The target is a DUF3775 domain-containing protein from Rhodobacterales, or possibly one domain of it.

Target sequence: MLDISLAKIVRVIALAREYGSDGVSTRRYISELNEDEQSSLVALMWVGRGSYAPDDIEEARRLAVAEHTAPTETYLGGEPQLADMLEDGLDAMEINVADAEDHLRERP

Starting nanobody, numbered sequentially along the chain: QVQLVESGGGLVQAGGSLRLSCAASGRPLSSLVVGWFRQAQGKEREFVATITGSRGNTYYTNSVKGRFTISRDDATNTVYLQMNSLKPEDTAIYYCAALSLAAYGSISSPEGYDYWGQGTQVTVSS

The predicted pose of the binder on its target:
Amino acid sequence: MLDISLAKIVRVIALAREYGSDGVSTRRYISELNEDEQSSLVALMWVGRGSYAPDDIEEARRLAVAEHTAPTETYLGGEPQLADMLEDGLDAMEINVADAEDHLRERP
Amino acid sequence: QVQLVESGGGLVQAGGSLRLSCAASGRPLSSLVVGWFRQAQGKEREFVATITGSRGNTYYTNSVKGRFTISRDDATNTVYLQMNSLKPEDTAIYYCAALSLAAYGSISSPEGYDYWGQGTQVTVSS
């Protein structure tokens, strides 16, 4: 399962759309997430791009940890389609952004 | 091996439309990431659009969003690029490319793709 809140995923999406996936604000936010949160973002992005089925999210996350060689903000920042892939990942996992209770703290 | 054959290129007036086809053989589309790249004279090959394996998710470069649509037909093992509202700056050789699904890799970079078609010329006149 994912070890990152929906609110944080939505924040990364918003930063990537406003500043680009390689923007300073986007990279900084990702770099400040803990390792479990970072591996969850990578796995969600892989599900969104179609590399893994939603049911394989745990395996994707284990591989994101096991094969990690570059800083996560560098890897994700190198993907210009990051925001779209994360949104597609949420959709594939059937996670409803409208049900997120943390929207009070978000300013896209 | 995977073979890719593009078709549908040609000359079109600005504002017009073209539909490119990429017929794949050797492997089913569900086991591949298929992308369109383009190369204008004197420039590097750039990402245009991608359709991914099992779920068929699509991704576009910003300059073509809203104008181009990538799709696929699994029964004919063919990927399409519908290009609307064409502009002179869309003039390029368009390449179909494919790669096997991978964990750490970029689907938006030509260096990640293993198989390439020969390309089809698209020319948009002003």

All the structures and binding outcomes that follow are computed predictions, with no measurement behind them.

The first variant carries R55Y, in the binder's CDR2. The starting design has no reliably modelled position on the target, so no contacts can be assigned to Arg55. Predicted affinity is about the same. The tyrosine variant is placed no more reliably, leaving nothing to interpret, and the starting design is kept.

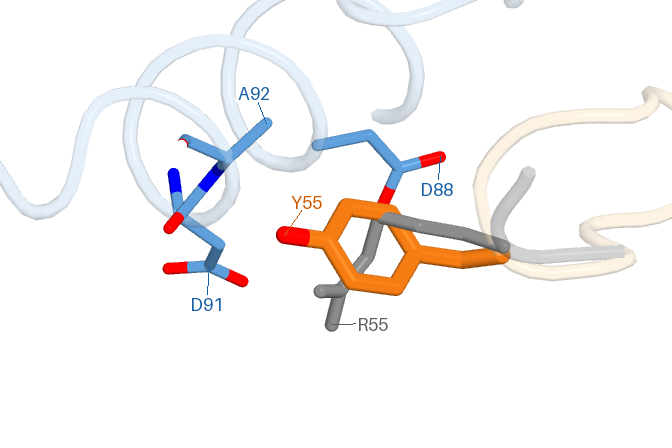
R55Y near target Asp88, Asp91 and Ala92, with the old binder laid onto the new pose, the old side chain in gray, the new one in orange and target residues in blue. In every panel, a dashed line is a polar contact in that particular model; the text follows the consensus of the predictions, so the two can differ.

G105K replaces a CDR3 glycine, likewise without assignable contacts. The mutation is predicted to strengthen binding, and this variant becomes the best design so far. The nanobody now takes a defined position, with the backbone of Lys105 hydrogen-bonded to target Arg49 and Tyr75. Since these bonds do not involve the side chain, the benefit may come from replacing a flexible glycine and steadying the loop, more than from the added charge.

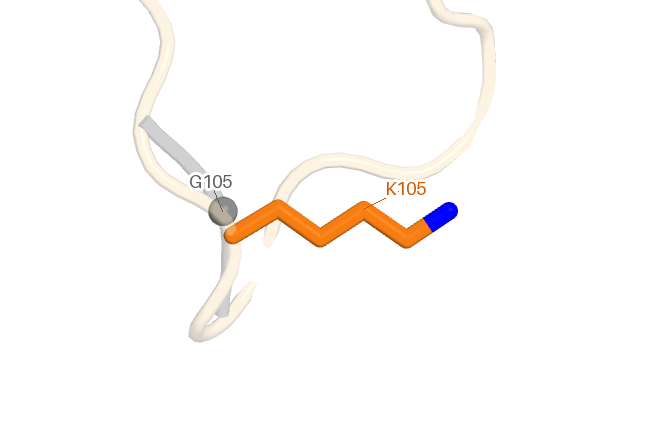
G105K, with no target residue close enough to be drawn.

Nearby in CDR3, I107K changes an isoleucine that rests against target Arg49 and Met85. The predicted effect is strongly negative. The variant cannot be placed with confidence, and Ile107 stays. Lysine probably suits this site poorly because it exchanges a nonpolar surface for a positive charge beside the target's arginine.

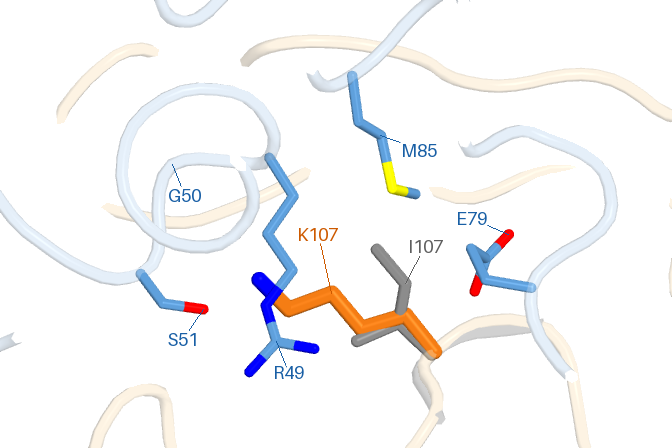
I107K, with the variant laid onto the earlier design's pose, near target Arg49, Gly50, Ser51, Glu79 and Met85.

Y59F removes the hydroxyl from a CDR2 tyrosine that hydrogen-bonds to target Asp88 and the Gly48 backbone while lying against Arg49, Gln81, Asp84 and Met85. The mutation is predicted to be harmless, though it offers no advantage, and Tyr59 is retained. Phenylalanine loses the hydrogen bonds but keeps the packing, which suggests that the ring matters more here than the hydroxyl.

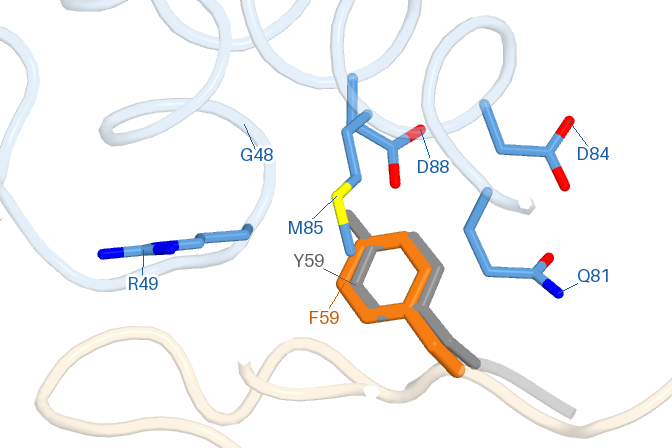
Y59F among target Gly48, Arg49, Gln81, Asp84, Met85 and Asp88.

The next mutation is Y104G. In CDR3, Tyr104 sits against target Val42, Trp46, Ala64, Glu67, His68 and Tyr75, and forms a hydrogen bond with the Ala64 backbone. Predicted affinity is much lower, and the variant is discarded. No dependable binding mode remains. Glycine presumably leaves this partly aromatic pocket empty while also loosening the loop.

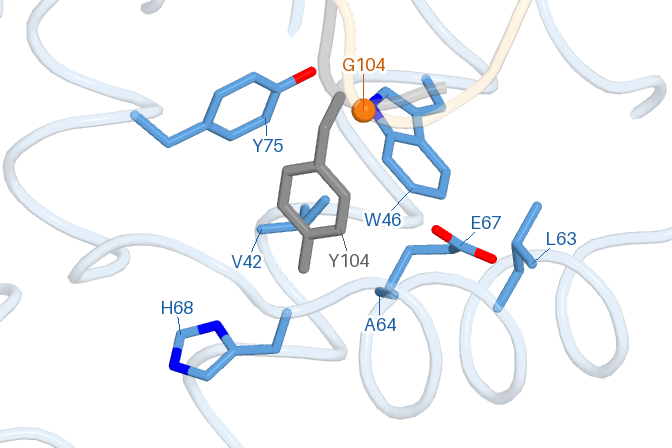
Y104G beside target Val42, Trp46, Leu63, Ala64, Glu67, His68 and Tyr75.

Y104P puts proline in place of the same tyrosine, with its contacts around target Trp46, Ala64 and Tyr75. This is predicted to be harmful, and Tyr104 remains. Again the complex is poorly defined. Proline is rigid where glycine is flexible, so the likely common cause is the missing aromatic side chain.

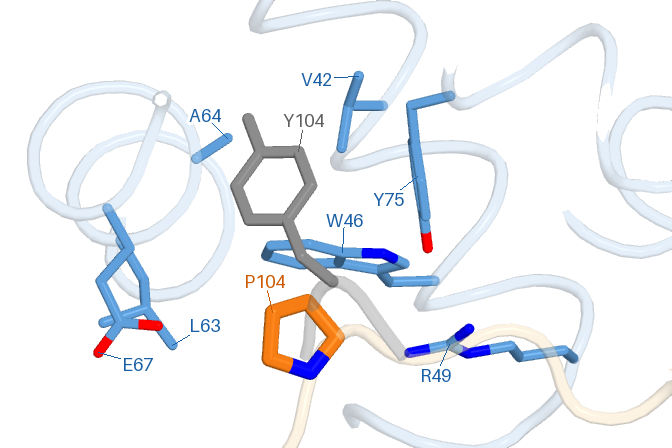
Y104P, with the variant laid onto the earlier design's pose, near target Val42, Trp46, Arg49, Leu63, Ala64, Glu67 and Tyr75.

One variant combines T52E and Y104Q. Thr52, in CDR2, touches target Arg49 and hydrogen-bonds to its backbone, while Tyr104 occupies the pocket by Trp46 and Tyr75. Together the mutations are predicted to weaken binding greatly, and neither is carried forward. The model finds no reliable arrangement for the complex. Losing the tyrosine ring could be enough to explain this, but the effect of the longer, charged Glu52 cannot be separated from it.

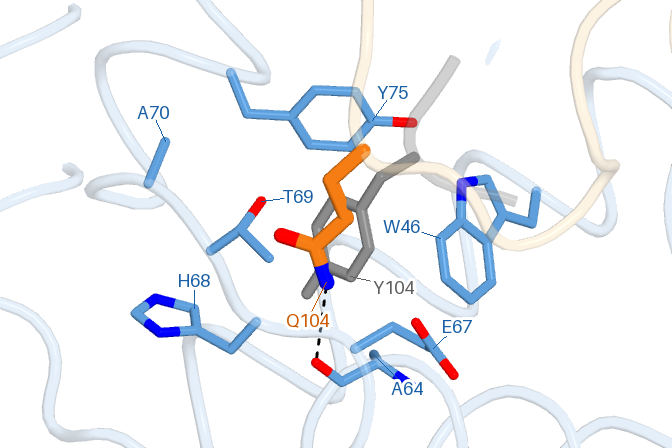
Y104Q, from the variant that also carries T52E, beside target Trp46, Ala64, Glu67, His68, Thr69, Ala70 and Tyr75.

L101S and A102R alter adjacent CDR3 residues. Leu101 has no consistent contact with the target, and Ala102 only grazes its Arg49 and Ser51. The predicted effect is positive, making this the best design so far. The Ser101 backbone hydrogen-bonds to target Ser51, while Arg102 bonds to the Ser51 backbone, lies against Tyr52 and forms a salt bridge with Glu59. Elsewhere, binder Asn57 reaches target Gly50, and Ser106 and Ile107 gain hydrogen bonds to Gly78 and Glu79 respectively, although Ala103 loses its contacts with Trp46 and Tyr75. Arginine's reach toward an acidic patch is a plausible explanation, but neither mutation is tested alone.

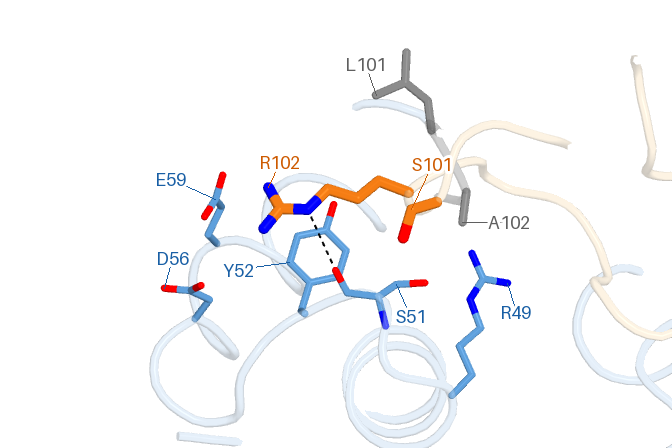
L101S and A102R near target Arg49, Ser51, Tyr52, Asp56 and Glu59.

Further along CDR3, G112D replaces a glycine that makes no lasting contact with the target. Predicted affinity is lower, so Gly112 is kept. The aspartate makes no lasting contact either, yet the interface shifts. Binder Tyr60, Ala103 and Tyr104 gain contacts, while the Arg102 salt bridge to target Glu59 disappears, along with hydrogen bonds from binder Ser101 and Ser106. The effect seems indirect, perhaps because glycine permits a loop shape that aspartate disfavors.

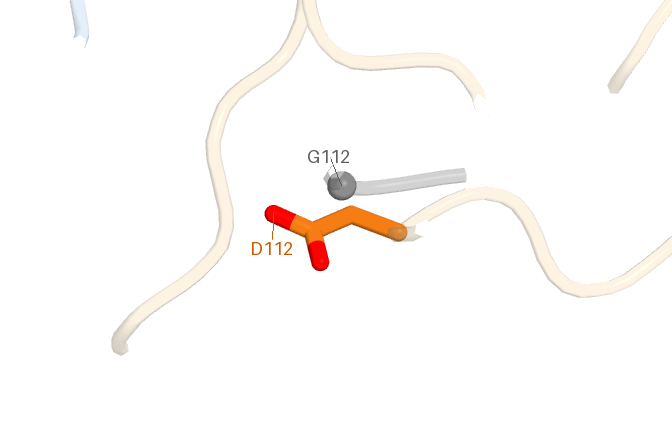
G112D, with no target residue close enough to be drawn.

Y104V returns to the binder tyrosine, now lying against target Trp46, Ala64, Glu67, His68 and Tyr75 and still bonded to the Ala64 backbone. The mutation is predicted to be very harmful and is not adopted. The nanobody again lacks a well-defined position. Nonpolar character alone appears insufficient, as valine is probably too short to fill the space that the ring occupies.

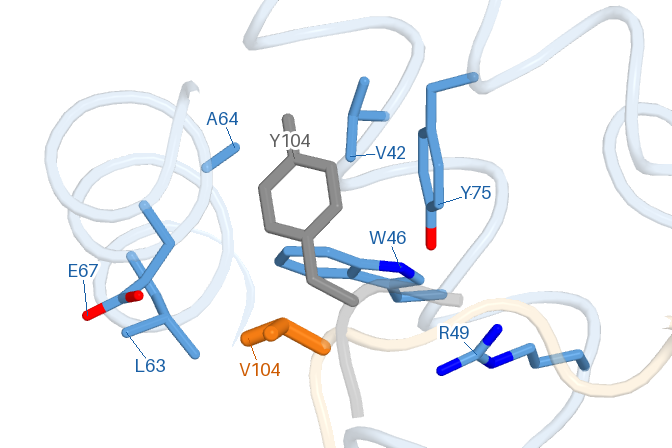
Y104V beside target Val42, Trp46, Arg49, Leu63, Ala64, Glu67 and Tyr75.

In CDR2, N57Y replaces an asparagine that hydrogen-bonds to the backbone of target Gly48 and touches Arg49 and Gly50. The predicted effect is large and negative, and Asn57 stays. The variant has no trustworthy placement on the target. A small amide can approach this glycine-rich stretch closely, whereas a tyrosine ring may crowd it and miss the backbone bond.

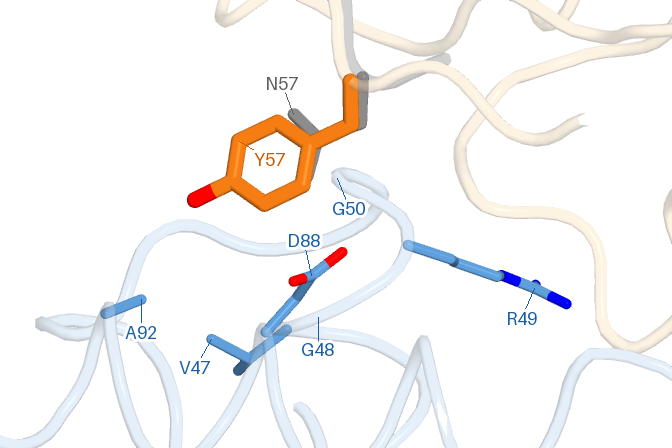
N57Y near target Val47, Gly48, Arg49, Gly50, Asp88 and Ala92.

T52P acts on the binder threonine that bonds to the backbone of target Arg49 and now rests against both Arg49 and Gly50. It is predicted to weaken binding sharply, so the threonine is retained. Proline still touches Arg49, but the hydrogen bond and the Gly50 contact are gone, and binder Asn57 no longer lies against Arg49 or Gly50. Proline cannot donate a hydrogen bond and may also distort CDR2, which would explain the disturbance at Asn57.

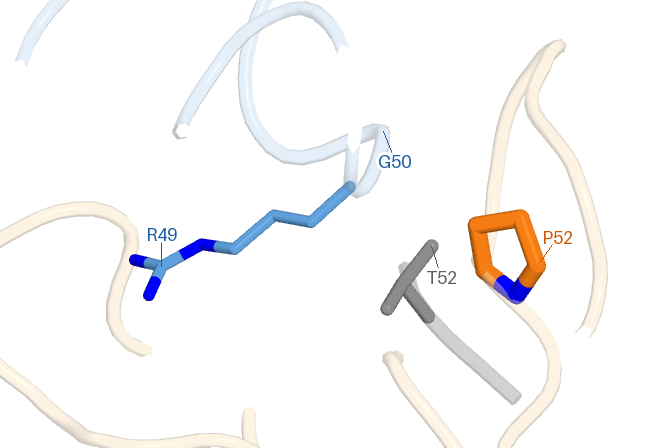
T52P beside target Arg49 and Gly50.

S106I changes a CDR3 serine that lies against target Glu79 and hydrogen-bonds to it and to the Gly78 backbone. Predicted affinity is higher, and the variant takes over as the best design so far. Isoleucine packs against Tyr75, Gly78 and Glu79, and binder Ser108 now meets target Pro80. The serine's hydrogen bonds are lost, as are bonds made by binder Thr52, Tyr104 and Ile107. The added nonpolar contact apparently outweighs these losses, perhaps because exposed polar groups can bond to water almost as well.

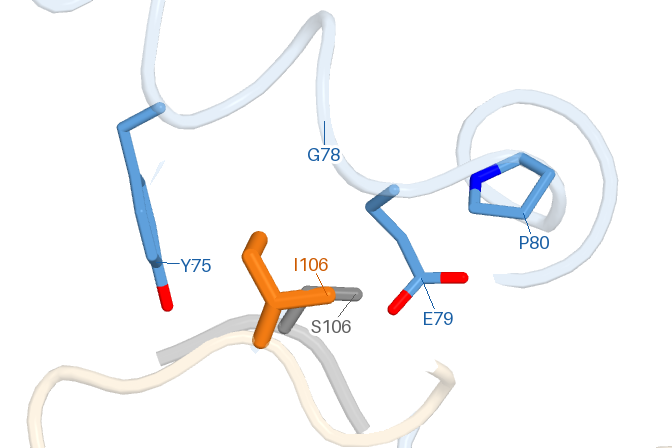
S106I beside target Tyr75, Gly78, Glu79 and Pro80.

At the adjacent position, I107F replaces the isoleucine that contacts target Arg49 and Met85. The mutation is predicted to be helpful and joins the best design so far. Phe107 lies against Arg49 without the Met85 contact, while binder Phe47, in the framework, reaches target Gln81, and Thr52 recovers its bond to the Arg49 backbone. An aromatic ring can interact favorably with arginine's positive charge, an interpretation that also fits the poor prediction for lysine here.

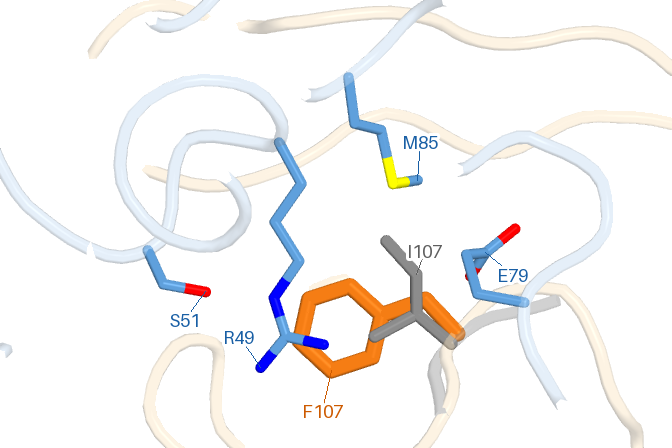
I107F near target Arg49, Ser51, Glu79 and Met85.

R102L replaces the CDR3 arginine, which at this stage forms salt bridges with target Asp56 and Glu59, touches Tyr52 and bonds to the Ser51 backbone. Predicted affinity is far lower, and Arg102 is kept. Leucine touches Ser51 and bonds to Arg49 through its own backbone, but makes no salt bridges. Binder Tyr104 gains contacts, while Thr52, Ser101 and Ser108 lose some. Like the original alanine, leucine lacks both the length and the charge to engage the acidic patch, which probably explains why arginine is favored.

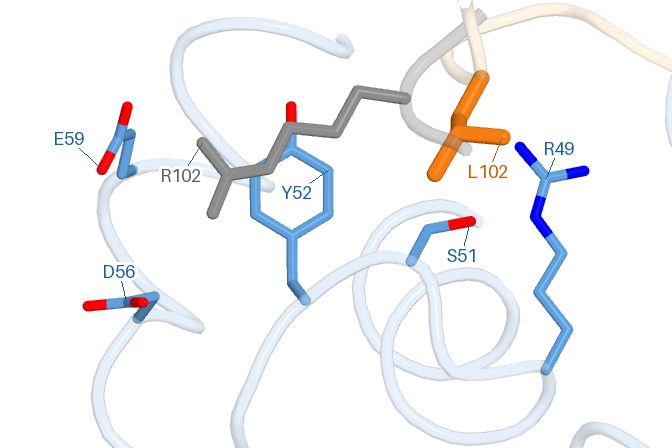
R102L near target Arg49, Ser51, Tyr52, Asp56 and Glu59.

I106T and S108R are made together in CDR3. Ile106 rests on target Tyr75, Gly78 and Glu79, while Ser108 hydrogen-bonds to Glu79 and touches Pro80. The pair is predicted to be severely harmful, and both mutations are dropped. The complex can no longer be modelled with confidence. Threonine may give up nonpolar contact, and arginine may be too bulky despite the nearby glutamate, but either or both could be responsible.

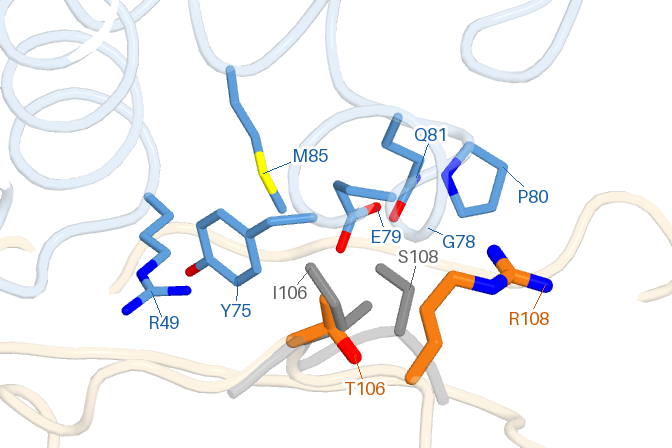
I106T and S108R near target Arg49, Tyr75, Gly78, Glu79, Pro80, Gln81 and Met85.

The best design overall carries L101S, A102R, G105K, S106I and I107F, all in CDR3. Its predicted affinity is far higher than that of the starting design, and its interface is modelled with confidence.

Final sequence: QVQLVESGGGLVQAGGSLRLSCAASGRPLSSLVVGWFRQAQGKEREFVATITGSRGNTYYTNSVKGRFTISRDDATNTVYLQMNSLKPEDTAIYYCAALSSRAYKIFSSPEGYDYWGQGTQVTVSS

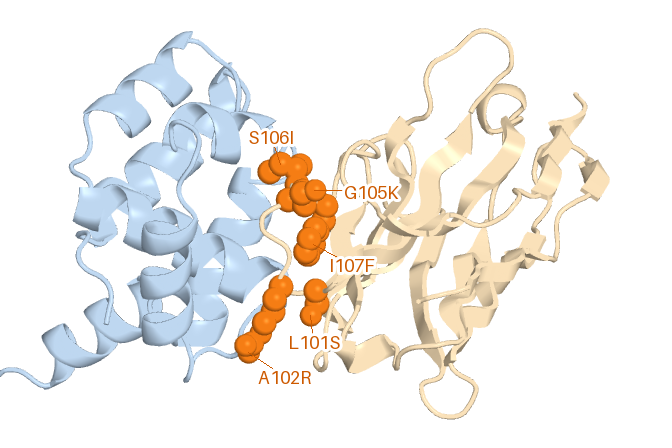
The whole final complex, with the target in pale blue, the binder in pale orange and side chains that differ from the start as orange spheres.

Against this target, the predictions favor a binder that surrounds Arg49 and the neighboring backbone. In CDR2, this calls for small polar residues at positions 52 and 57 and an aromatic ring at 59, where the hydroxyl appears optional. In CDR3, they favor tyrosine at 104 against target Trp46 and Tyr75, and arginine at 102, alongside Ser101, to reach target Asp56 and Glu59. Lysine is preferred to glycine at 105, apparently for the backbone's sake, with a nonpolar isoleucine at 106 and an aromatic phenylalanine at 107.

The predictions argue against smaller, nonaromatic residues at binder position 104, a short uncharged side chain at 102, lysine at 107, proline at 52 and a bulky ring at 57. They also disfavor threonine at 106 combined with arginine at 108, and favor keeping Gly112, which seems to support the interface without being part of it.